# Editing a minibinder against a bacterial methyltransferase domain

The target is a methyltransferase domain-containing protein from Actinomycetota, possibly just one domain of it. The binder is a 63-residue miniprotein. Every structure and binding effect here comes from computation, with nothing measured.

Target sequence: MTHTHPPHPTTQPTEAADFWEARYRDSDRVWSGRPNPLLVREASDLTPGAALDLGCGEGADAVWLAARGWQVTGVDISPTALERAAAHAAEAGVGDRTTWERHELGATFPQGSFDLVNAQFLQSPVPLARERVLRQAADAVVAGGTLLIVMHGGWPSWQSEPPFEADFPTLEGTLAELALPEADWSVETMAAVRKECVSPQGAVGFREDNVWRLRRHRGRDQVRV

Starting binder: MSIRIRIVRNEEGEYVEVYLNIDGKVYKYVFEKDLFHLYIGNLEDVARKYGKPVPPEEFEEVE

Predicted structure:
């Protein structure tokens, strides 16, 4: 056999997870604890209840929610990230308000119903049935609850060429993919939000993130059209 | 061929450093950590295409 293996086979969604798991185990554990600003912006006025944090990583968003009174289920593919998330929650005094579950979204999904489902940056170079995952997220929202979605809307302005083709769903396209019945859901926020960002070389620019805050009605009768 | 990564923080933000070793020649590519999940399936391709040569000793120091 006279081959060189490709750097990483395109079939490595699970191997990508194993790759990150290994790096978490070996990496410098510098953790900022800062929640996503759009979570803070959109969720601060919500009444705490049960929350689901999809792709929770080392737990910054989940810990922030728990500190505000939410009962949070954080899900991630990395066992090491979840162990660190649990430690961070304990250090913050909110461990009793958090539950951590390993899921490879697209293959499994947590059980339960939630007053808030937080889906931050479910954009993956790994094949991900995003439409199915986001529909599962919507189905997990109780009547009167909220689905909060944040996605990157594009490359940083200082990135002169895209390094590769990536999926940047549009505001309207994502809403269309969800196909939520208008009789049962309201769009409370749908916006592209500019964030200042600095390149590794110090160039100042901006990046846009897209945010959707979607409200499930409390037994509201269908709006007659 | 082998690849190593390091997540670093400085006053300007959090970044991911990717080191690609091809037969003793090492290339480094750096990007903002918030975008890592977009890059993860493309790390080797990006480091190969856009990485800058660095002394090979830097690869061994990533542990």
């Amino acid at each position: 056999m006279t081959h060189t293996h490709p750097p990483h086979p395109t079939t490595q969604p699970t191997e990508a997870a194993d790759f990150w798991e290994a790096r978490y185990r070996d990496s410098d554990r510098v953790w900022s604890g800062r929640p996503n600003p759009l979570l803070v912006r959109e969720a601060s006025d919500l009444t705490p209840g049960a929350a689901l944090d999809l792709g929770c990583g080392e737990g910054a968003d989940a810990v922030w929610l728990a500190a505000r009174g939410w009962q949070v289920t954080g899900v991630d593919i990395s066992p090491t990230a979840l162990e660190r998330a649990a430690a961070h929650a304990a250090e913050a005094g909110v461990g009793d308000r958090t539950t951590w579950e390993r899921h490879e979204l697209g293959a499994t999904f947590p059980q339960g119903s939630f007053d808030l489902v937080n889906a931050q940056f479910l954009q993956s170079p790994v094949p991900l049935a995003r439409e199915r995952v986001l529909r599962q997220a919507a189905d997990a929202v109780v009547a009167g609850g909220t689905l909060l979605i944040v996605m990157h809307g594009g490359w940083p302005s200082w990135q002169s060429e895209p390094p590769f083709e990536a999926d940047f769903p549009t505001l309207e396209g994502t809403l269309a993919e969800l196909a939520l019945p208008e009789a049962d859901w309201s769009v409370e926020t749908m916006a592209a939000v500019r964030k200042e960002c600095v390149s590794p070389q110090g160039a100042v620019g901006f990046r846009e993130d897209n945010v959707w805050r979607l409200r499930r009605h409390r037994g509201r009768d269908q709006v007659r059209v | 061929m082998s690849i190593r990564i390091r997540i670093v923080r400085n006053e300007e933000g959090e970044y991911v450093e990717v080191y690609l070793n091809i037969d003793g020649k090492v290339y480094k590519y750096v990007f903002e950590k918030d975008l890592f999940h977009l890059y993860i399936g493309n790390l080797e391709d990006v480091a190969r295409k856009y990485g800058k040569p660095v002394p090979p000793e830097e690869f061994e120091e990533v542990e």

The starting design lays its first helix, binder residues 36 to 40, against a largely aromatic stretch of the target that includes Trp20, Phe121, His152, Trp155 and Phe164. Its second helix leans on target Pro163 and Phe164, while its strands reach target Trp20 and the segment from Val198 to Pro200. Binder Glu32 and Asp34 form salt bridges with target Arg207.

Each variant edits the running best, initially this design, and is compared with it.

## 1. Ile3Leu and Tyr29Ala

Both edits fall in binder strands: Ile3 grazes target His8, and Tyr29 brushes target Gln159 and Pro163. Once they are introduced, the predicted interaction weakens.

The variant has no reliable placement on the target. Isoleucine and tyrosine both suit strands, so either edit might unsettle the binder's sheet.

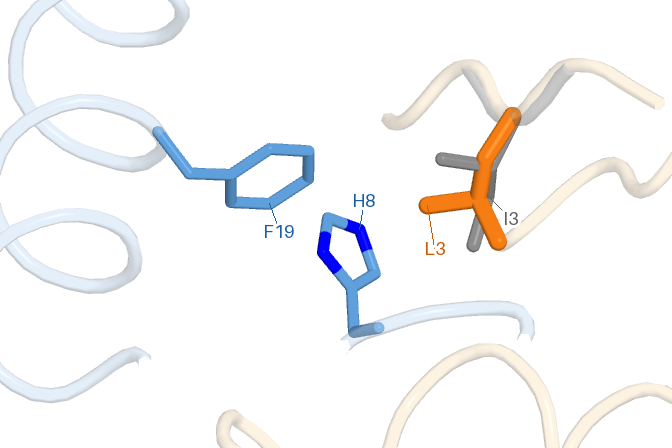
Ile3Leu, laid onto the earlier pose near target His8 and Phe19, with the old side chain gray, the new one orange and target residues blue. These views use one predicted model apiece and draw its polar contacts as dashes; only those that persist from model to model count as bonds in the text.

## 2. Leu35Val

Binder Leu35, in the loop before the first helix, rests against target His152, Pro156 and Arg207. The valine variant is predicted to bind less tightly than the running best.

Its position is uncertain, but valine is shorter and branches near the backbone, so it may fall short of the surface leucine reaches.

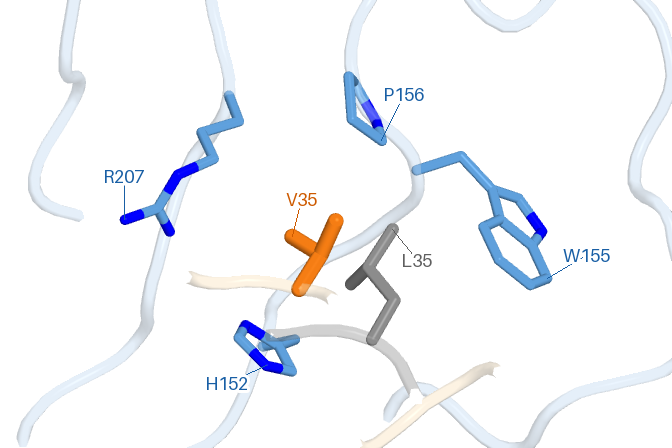
Leu35Val with target His152, Trp155, Pro156 and Arg207.

## 3. Tyr29Leu

This time binder Tyr29, at the fringe of target Gln159 and Pro163, changes alone. Under Tyr29Leu, the modelled interface becomes weaker.

No dependable pose emerges. Such light contacts hardly explain the loss; the ring, missing in both the alanine and leucine variants, may support the binder's own fold.

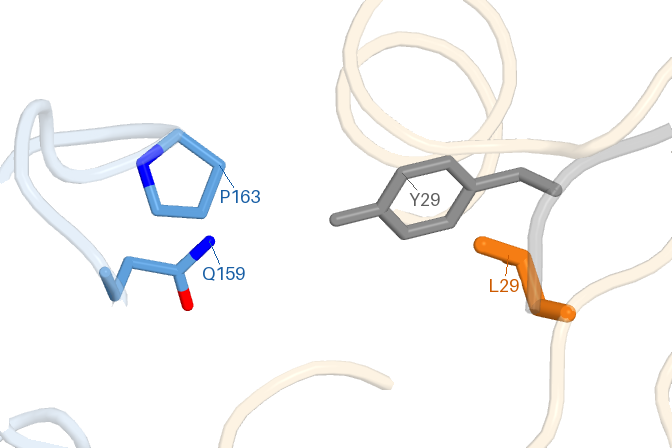
Tyr29Leu beside target Gln159 and Pro163.

## 4. Phe36His and Tyr50Phe

Phe36, in the binder's first helix, lies against target Trp20, and Tyr50, in the second, against target Pro163. This variant is predicted to engage the target far less strongly than the running best.

Its docking is unresolved. A smaller, more polar ring may suit the tryptophan poorly, though the lost tyrosine hydroxyl could also matter.

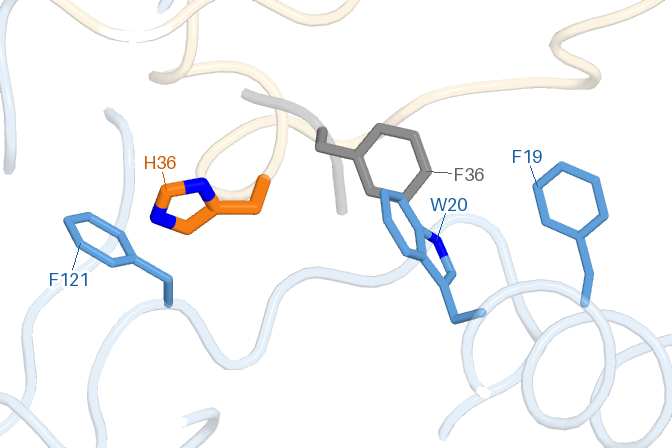
Phe36His, laid onto the earlier pose near target Phe19, Trp20 and Phe121.

## 5. Leu43Ala

Leu43 sits in the binder's second helix and has no lasting contact with the target. The alanine variant is expected to bind worse.

It finds no clear pose, and interface contacts offer no explanation. Leucine may help hold the helix against the binder's core.

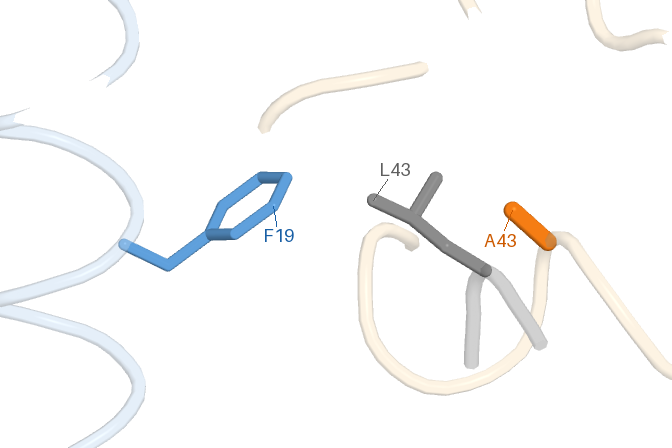
Leu43Ala near target Phe19.

## 6. Leu35Asn and Leu38Phe

Binder Leu35 touches target His152, Pro156 and Arg207, while Leu38, in the first helix, nestles among target Gln123, His152 and Phe168. The predicted outcome is a large loss of affinity.

The complex cannot be modelled with confidence. Asparagine, like valine, may fail to replace leucine's nonpolar reach, and phenylalanine may crowd its site; their effects cannot be separated.

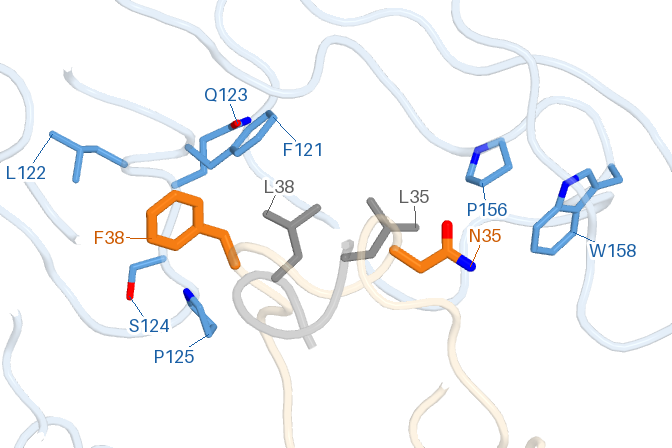
Leu35Asn and Leu38Phe, laid onto the earlier pose near target Phe121, Gln123, Pro125, Pro156 and Trp158.

## 7. Tyr39Phe

Tyr39, in the binder's first helix, fits against target Trp155, Pro163 and Phe164. Once phenylalanine replaces it, the computed interaction weakens.

The placement is unreliable. Only the hydroxyl is removed, which suggests it matters, although no hydrogen bond to the target accounts for this.

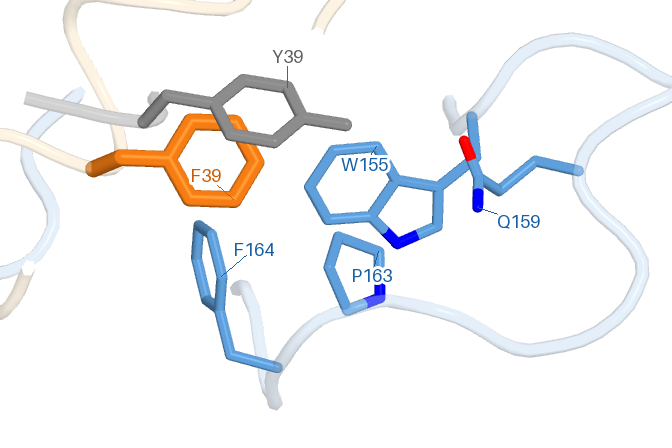
Tyr39Phe among target Trp155, Gln159, Pro163 and Phe164.

## 8. Met1Leu and Asp45Ile

Neither Met1, at the binder's tip, nor Asp45, in its second helix, consistently touches the target. The variant is predicted to bind less tightly than the running best.

No trustworthy pose appears, and the contacts leave the loss unexplained.

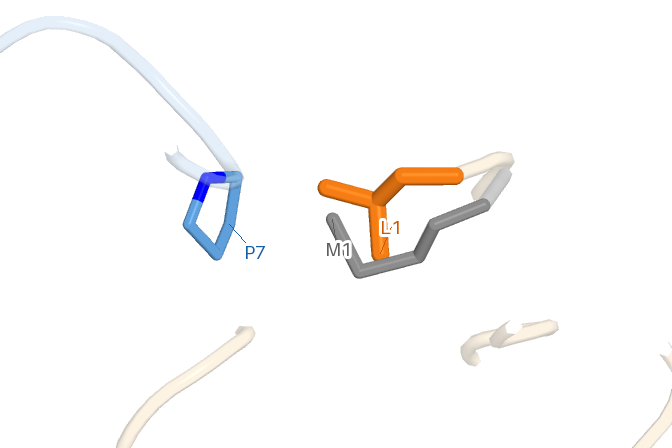
Met1Leu, laid onto the earlier pose near target Pro7.

## 9. Tyr39Lys

Here lysine replaces the binder tyrosine that meets target Trp155, Pro163 and Phe164. Under Tyr39Lys, the predicted interface becomes weaker.

The docking is uncertain. A flexible, charged chain probably matches these rings poorly, and since phenylalanine also falls short, the site seems to prefer the whole tyrosine.

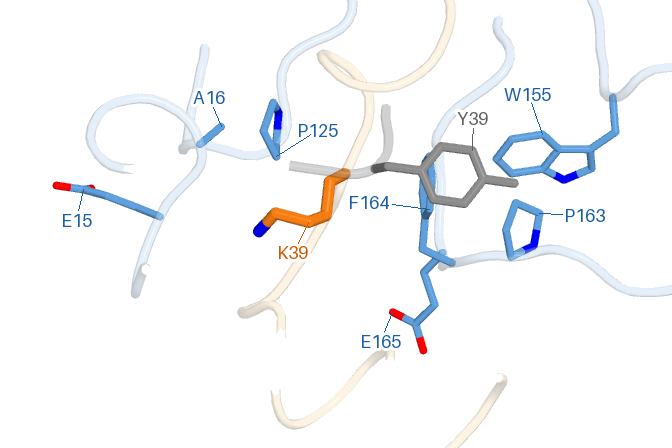
Tyr39Lys with nearby target residues including Trp155, Pro163, Phe164 and Glu165.

## 10. Asn42His

Asn42, in the loop between the binder's helices, touches target Phe164. The histidine variant is predicted to engage the target far more strongly, and becomes the running best.

His42 still meets target Phe164, plausibly offering it a broader, aromatic face. The pose also shifts: binder Glu32 reaches target Trp158, and binder Leu38 leaves target Gln123. The benefit may therefore extend beyond the edited position.

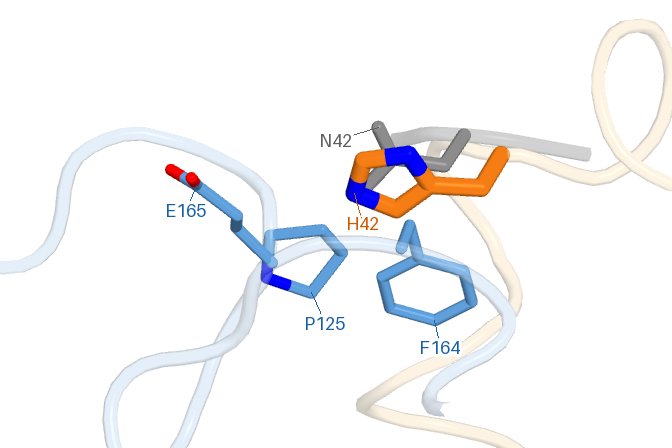
Asn42His beside target Pro125, Phe164 and Glu165.

## 11. Ile7His and His37Asp

In the shifted pose, Ile7 on the binder's first strand touches target Ser27 and Asp28, and His37 in its first helix meets target Trp20, Gln123 and His152. The variant is expected to bind far worse.

It has no settled placement. Aspartate may put a charge in a sheltered, aromatic spot, and a ring may fit position 7 poorly. Either could be responsible.

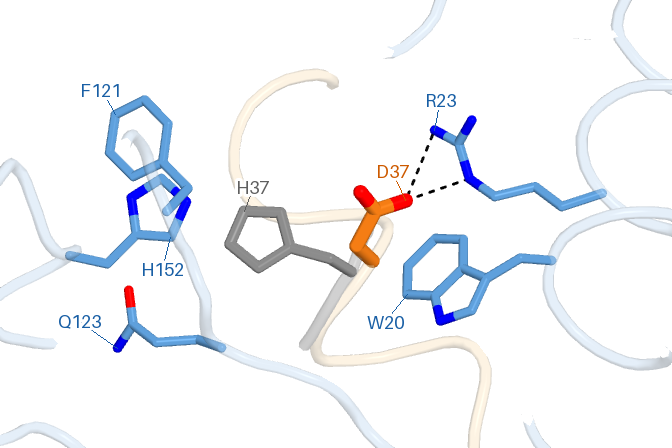
His37Asp with target Trp20, Arg23, Phe121, Gln123 and His152.

## 12. Glu12Arg and Lys33Tyr

Both are binder loop residues: Glu12 touches target Val198, while Lys33 has no persistent partner on the target. The prediction is a gain of affinity, so both edits are carried forward.

Arg12 keeps target Val198, reaches Gly202 and hydrogen-bonds to the Pro200 backbone. Tyr33 lies against target Trp31 and Ser32, hydrogen-bonding to the serine's side chain and backbone. The pose shifts, bringing binder Ile7 to those same residues. Arginine's long reach suits an exposed backbone carbonyl, but this variant alone cannot assign the credit.

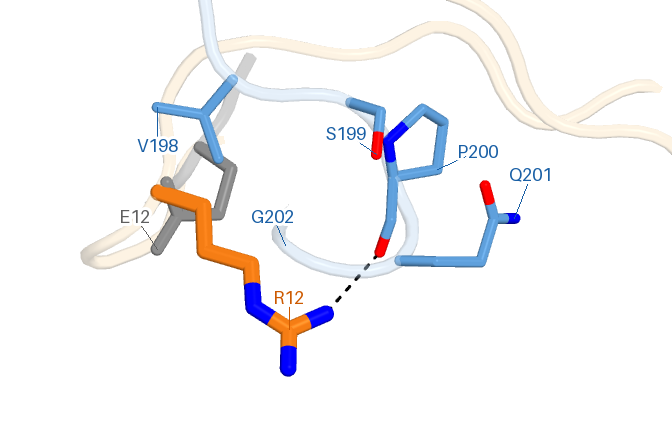
Glu12Arg along the target segment from Val198 to Gly202.

## 13. Arg12Phe and Leu43Asn

Binder Arg12 holds target Val198, Pro200 and Gly202, and binder Leu43 now skims target Arg23. Once both are replaced, the predicted interaction weakens sharply.

No reliable pose remains. Phenylalanine's side chain cannot donate arginine's hydrogen bond, while asparagine, like alanine, may deprive the binder's core of a useful leucine.

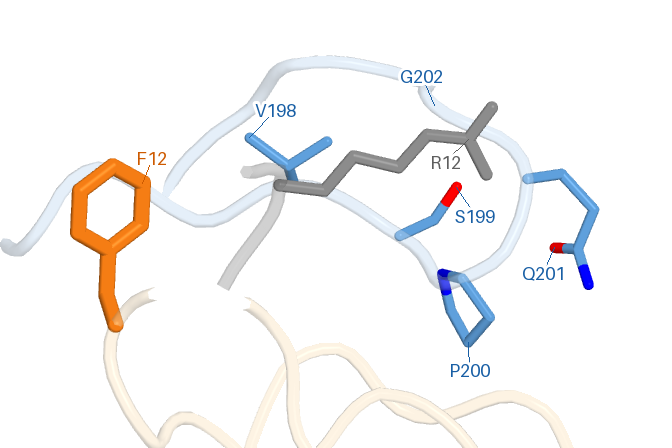
Arg12Phe, laid onto the earlier pose along target Val198 to Gly202.

## 14. Ile7Phe and Tyr15His

Binder Ile7 contacts target Trp31 and Ser32. Tyr15, on the binder's second strand, covers target Val198 to Pro200 and hydrogen-bonds to the backbone of Val198 and Ser199. The variant is predicted to bind far less tightly than the running best.

Phe7 meets target Arg29, Val30 and Trp31, and binder Glu44 gains a salt bridge to target Arg23. His15, however, keeps only target Pro200. It is probably too short for tyrosine's hydrogen bonds, though the ring at position 7 may share the blame.

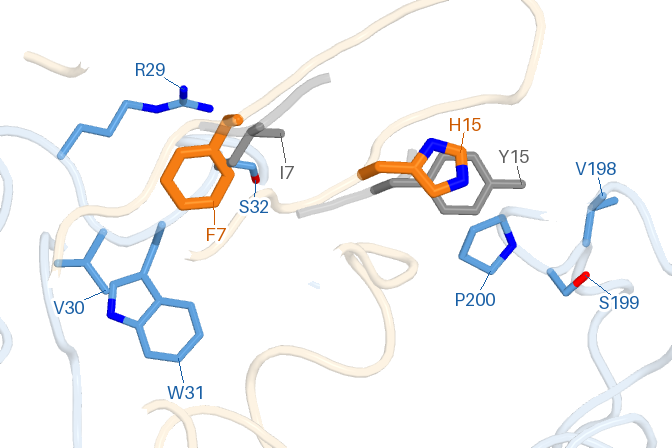
Ile7Phe and Tyr15His with target Arg29 to Ser32 and Val198 to Pro200.

## 15. Tyr33Met and Ile40Leu

Binder Tyr33 sits against target Trp31 and hydrogen-bonds to Ser32. Ile40, in the binder's first helix, touches target Trp20, Arg23 and Trp31, and its backbone hydrogen-bonds to that arginine. Under these edits, the modelled interface is about as strong as before, and the running best stands.

Met33 makes no steady contact, Leu40 meets target Phe19 and Trp20, and binder Tyr50 gains a hydrogen bond to target Glu161. Either Tyr33's contacts matter little, or other changes offset their loss.

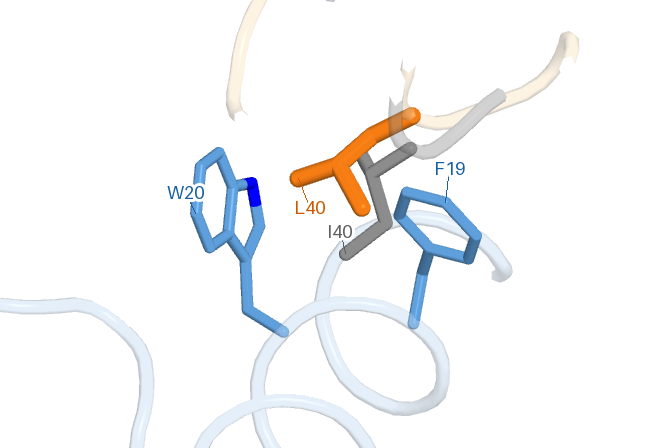
Ile40Leu near target Phe19 and Trp20, with the old binder laid onto the new pose.

## 16. Ile40Leu

Now binder Ile40, against target Trp20, Arg23 and Trp31, changes alone. The variant is predicted to engage the target about as strongly as the running best, and is not kept.

Leu40 touches target Phe19, Trp20 and Pro125, so this broad patch seems to accept either isomer. Read with the previous variant, this suggests Tyr33 is replaceable, and hints that Arg12 matters more in their joint gain.

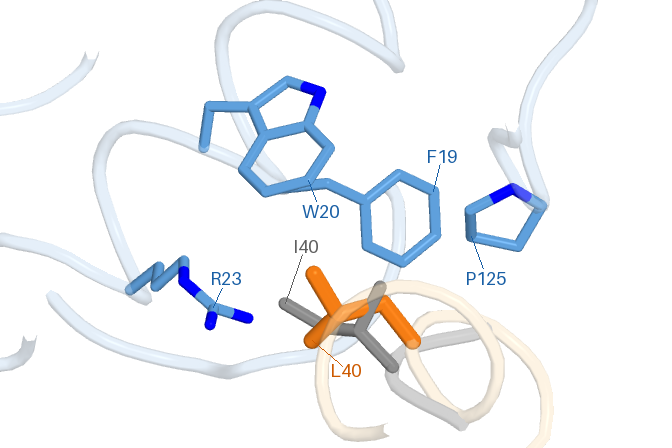
Ile40Leu near target Phe19, Trp20, Arg23 and Pro125, with the old binder laid onto the new pose.

## 17. Glu32Leu and Asp34Ala

Glu32, on the binder's third strand, touches target Cys197 and forms a salt bridge with Arg207. Asp34, in the following loop, pairs with target Lys195 and Arg207. The variant is expected to bind better, and becomes the running best.

Leu32 settles against target Trp158 and Cys197, while Ala34 stays in contact with target Arg207. The salt bridges are gone. Exposed charge pairs often gain little over their interactions with water, so covering nonpolar surface may be worth more, though neither edit is tested alone.

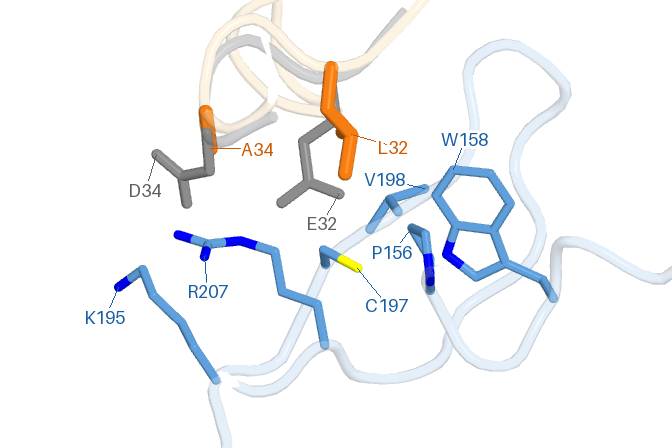
Glu32Leu and Asp34Ala with target Pro156, Trp158, Lys195, Cys197, Val198 and Arg207.

## The final design

The overall best carries Glu12Arg, Glu32Leu, Lys33Tyr, Asp34Ala and Asn42His. Its interface is modelled with confidence, and it is predicted to bind far better than the starting design.

Final binder: MSIRIRIVRNERGEYVEVYLNIDGKVYKYVFLYALFHLYIGHLEDVARKYGKPVPPEEFEEVE

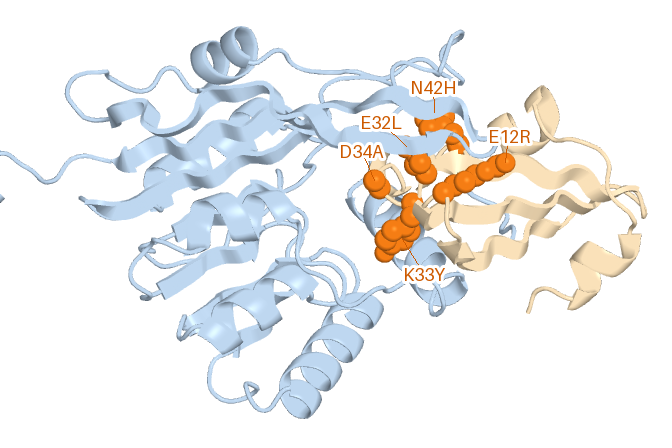
The final complex, with the target pale blue, the binder pale orange and side chains that differ from the start as orange spheres.

## What this target wants

The predictions favor rings against the target's Trp155, Pro163 and Phe164 patch: tyrosine at binder position 39 and histidine at 42, the clearest single improvement. They also favor leucine at 35, against target His152 and Pro156. Binder Phe36, His37 and Leu38 look worth keeping, though each is only changed alongside another residue.

Along target Val198 to Pro200, paired edits point to long side chains that hydrogen-bond to the backbone, namely binder Arg12 and Tyr15. Near target Trp158, Cys197 and Arg207, binder Leu32 and Ala34 together are preferred over the acidic pair. Binder position 40 accepts isoleucine or leucine, and 33 appears to accept tyrosine or methionine.

The predictions argue against shortening binder Leu35, replacing Tyr39 even with phenylalanine, and probably putting rings at position 7. They also discourage trimming binder Tyr29 or Leu43, which hardly touch the target but may support the fold that presents everything else.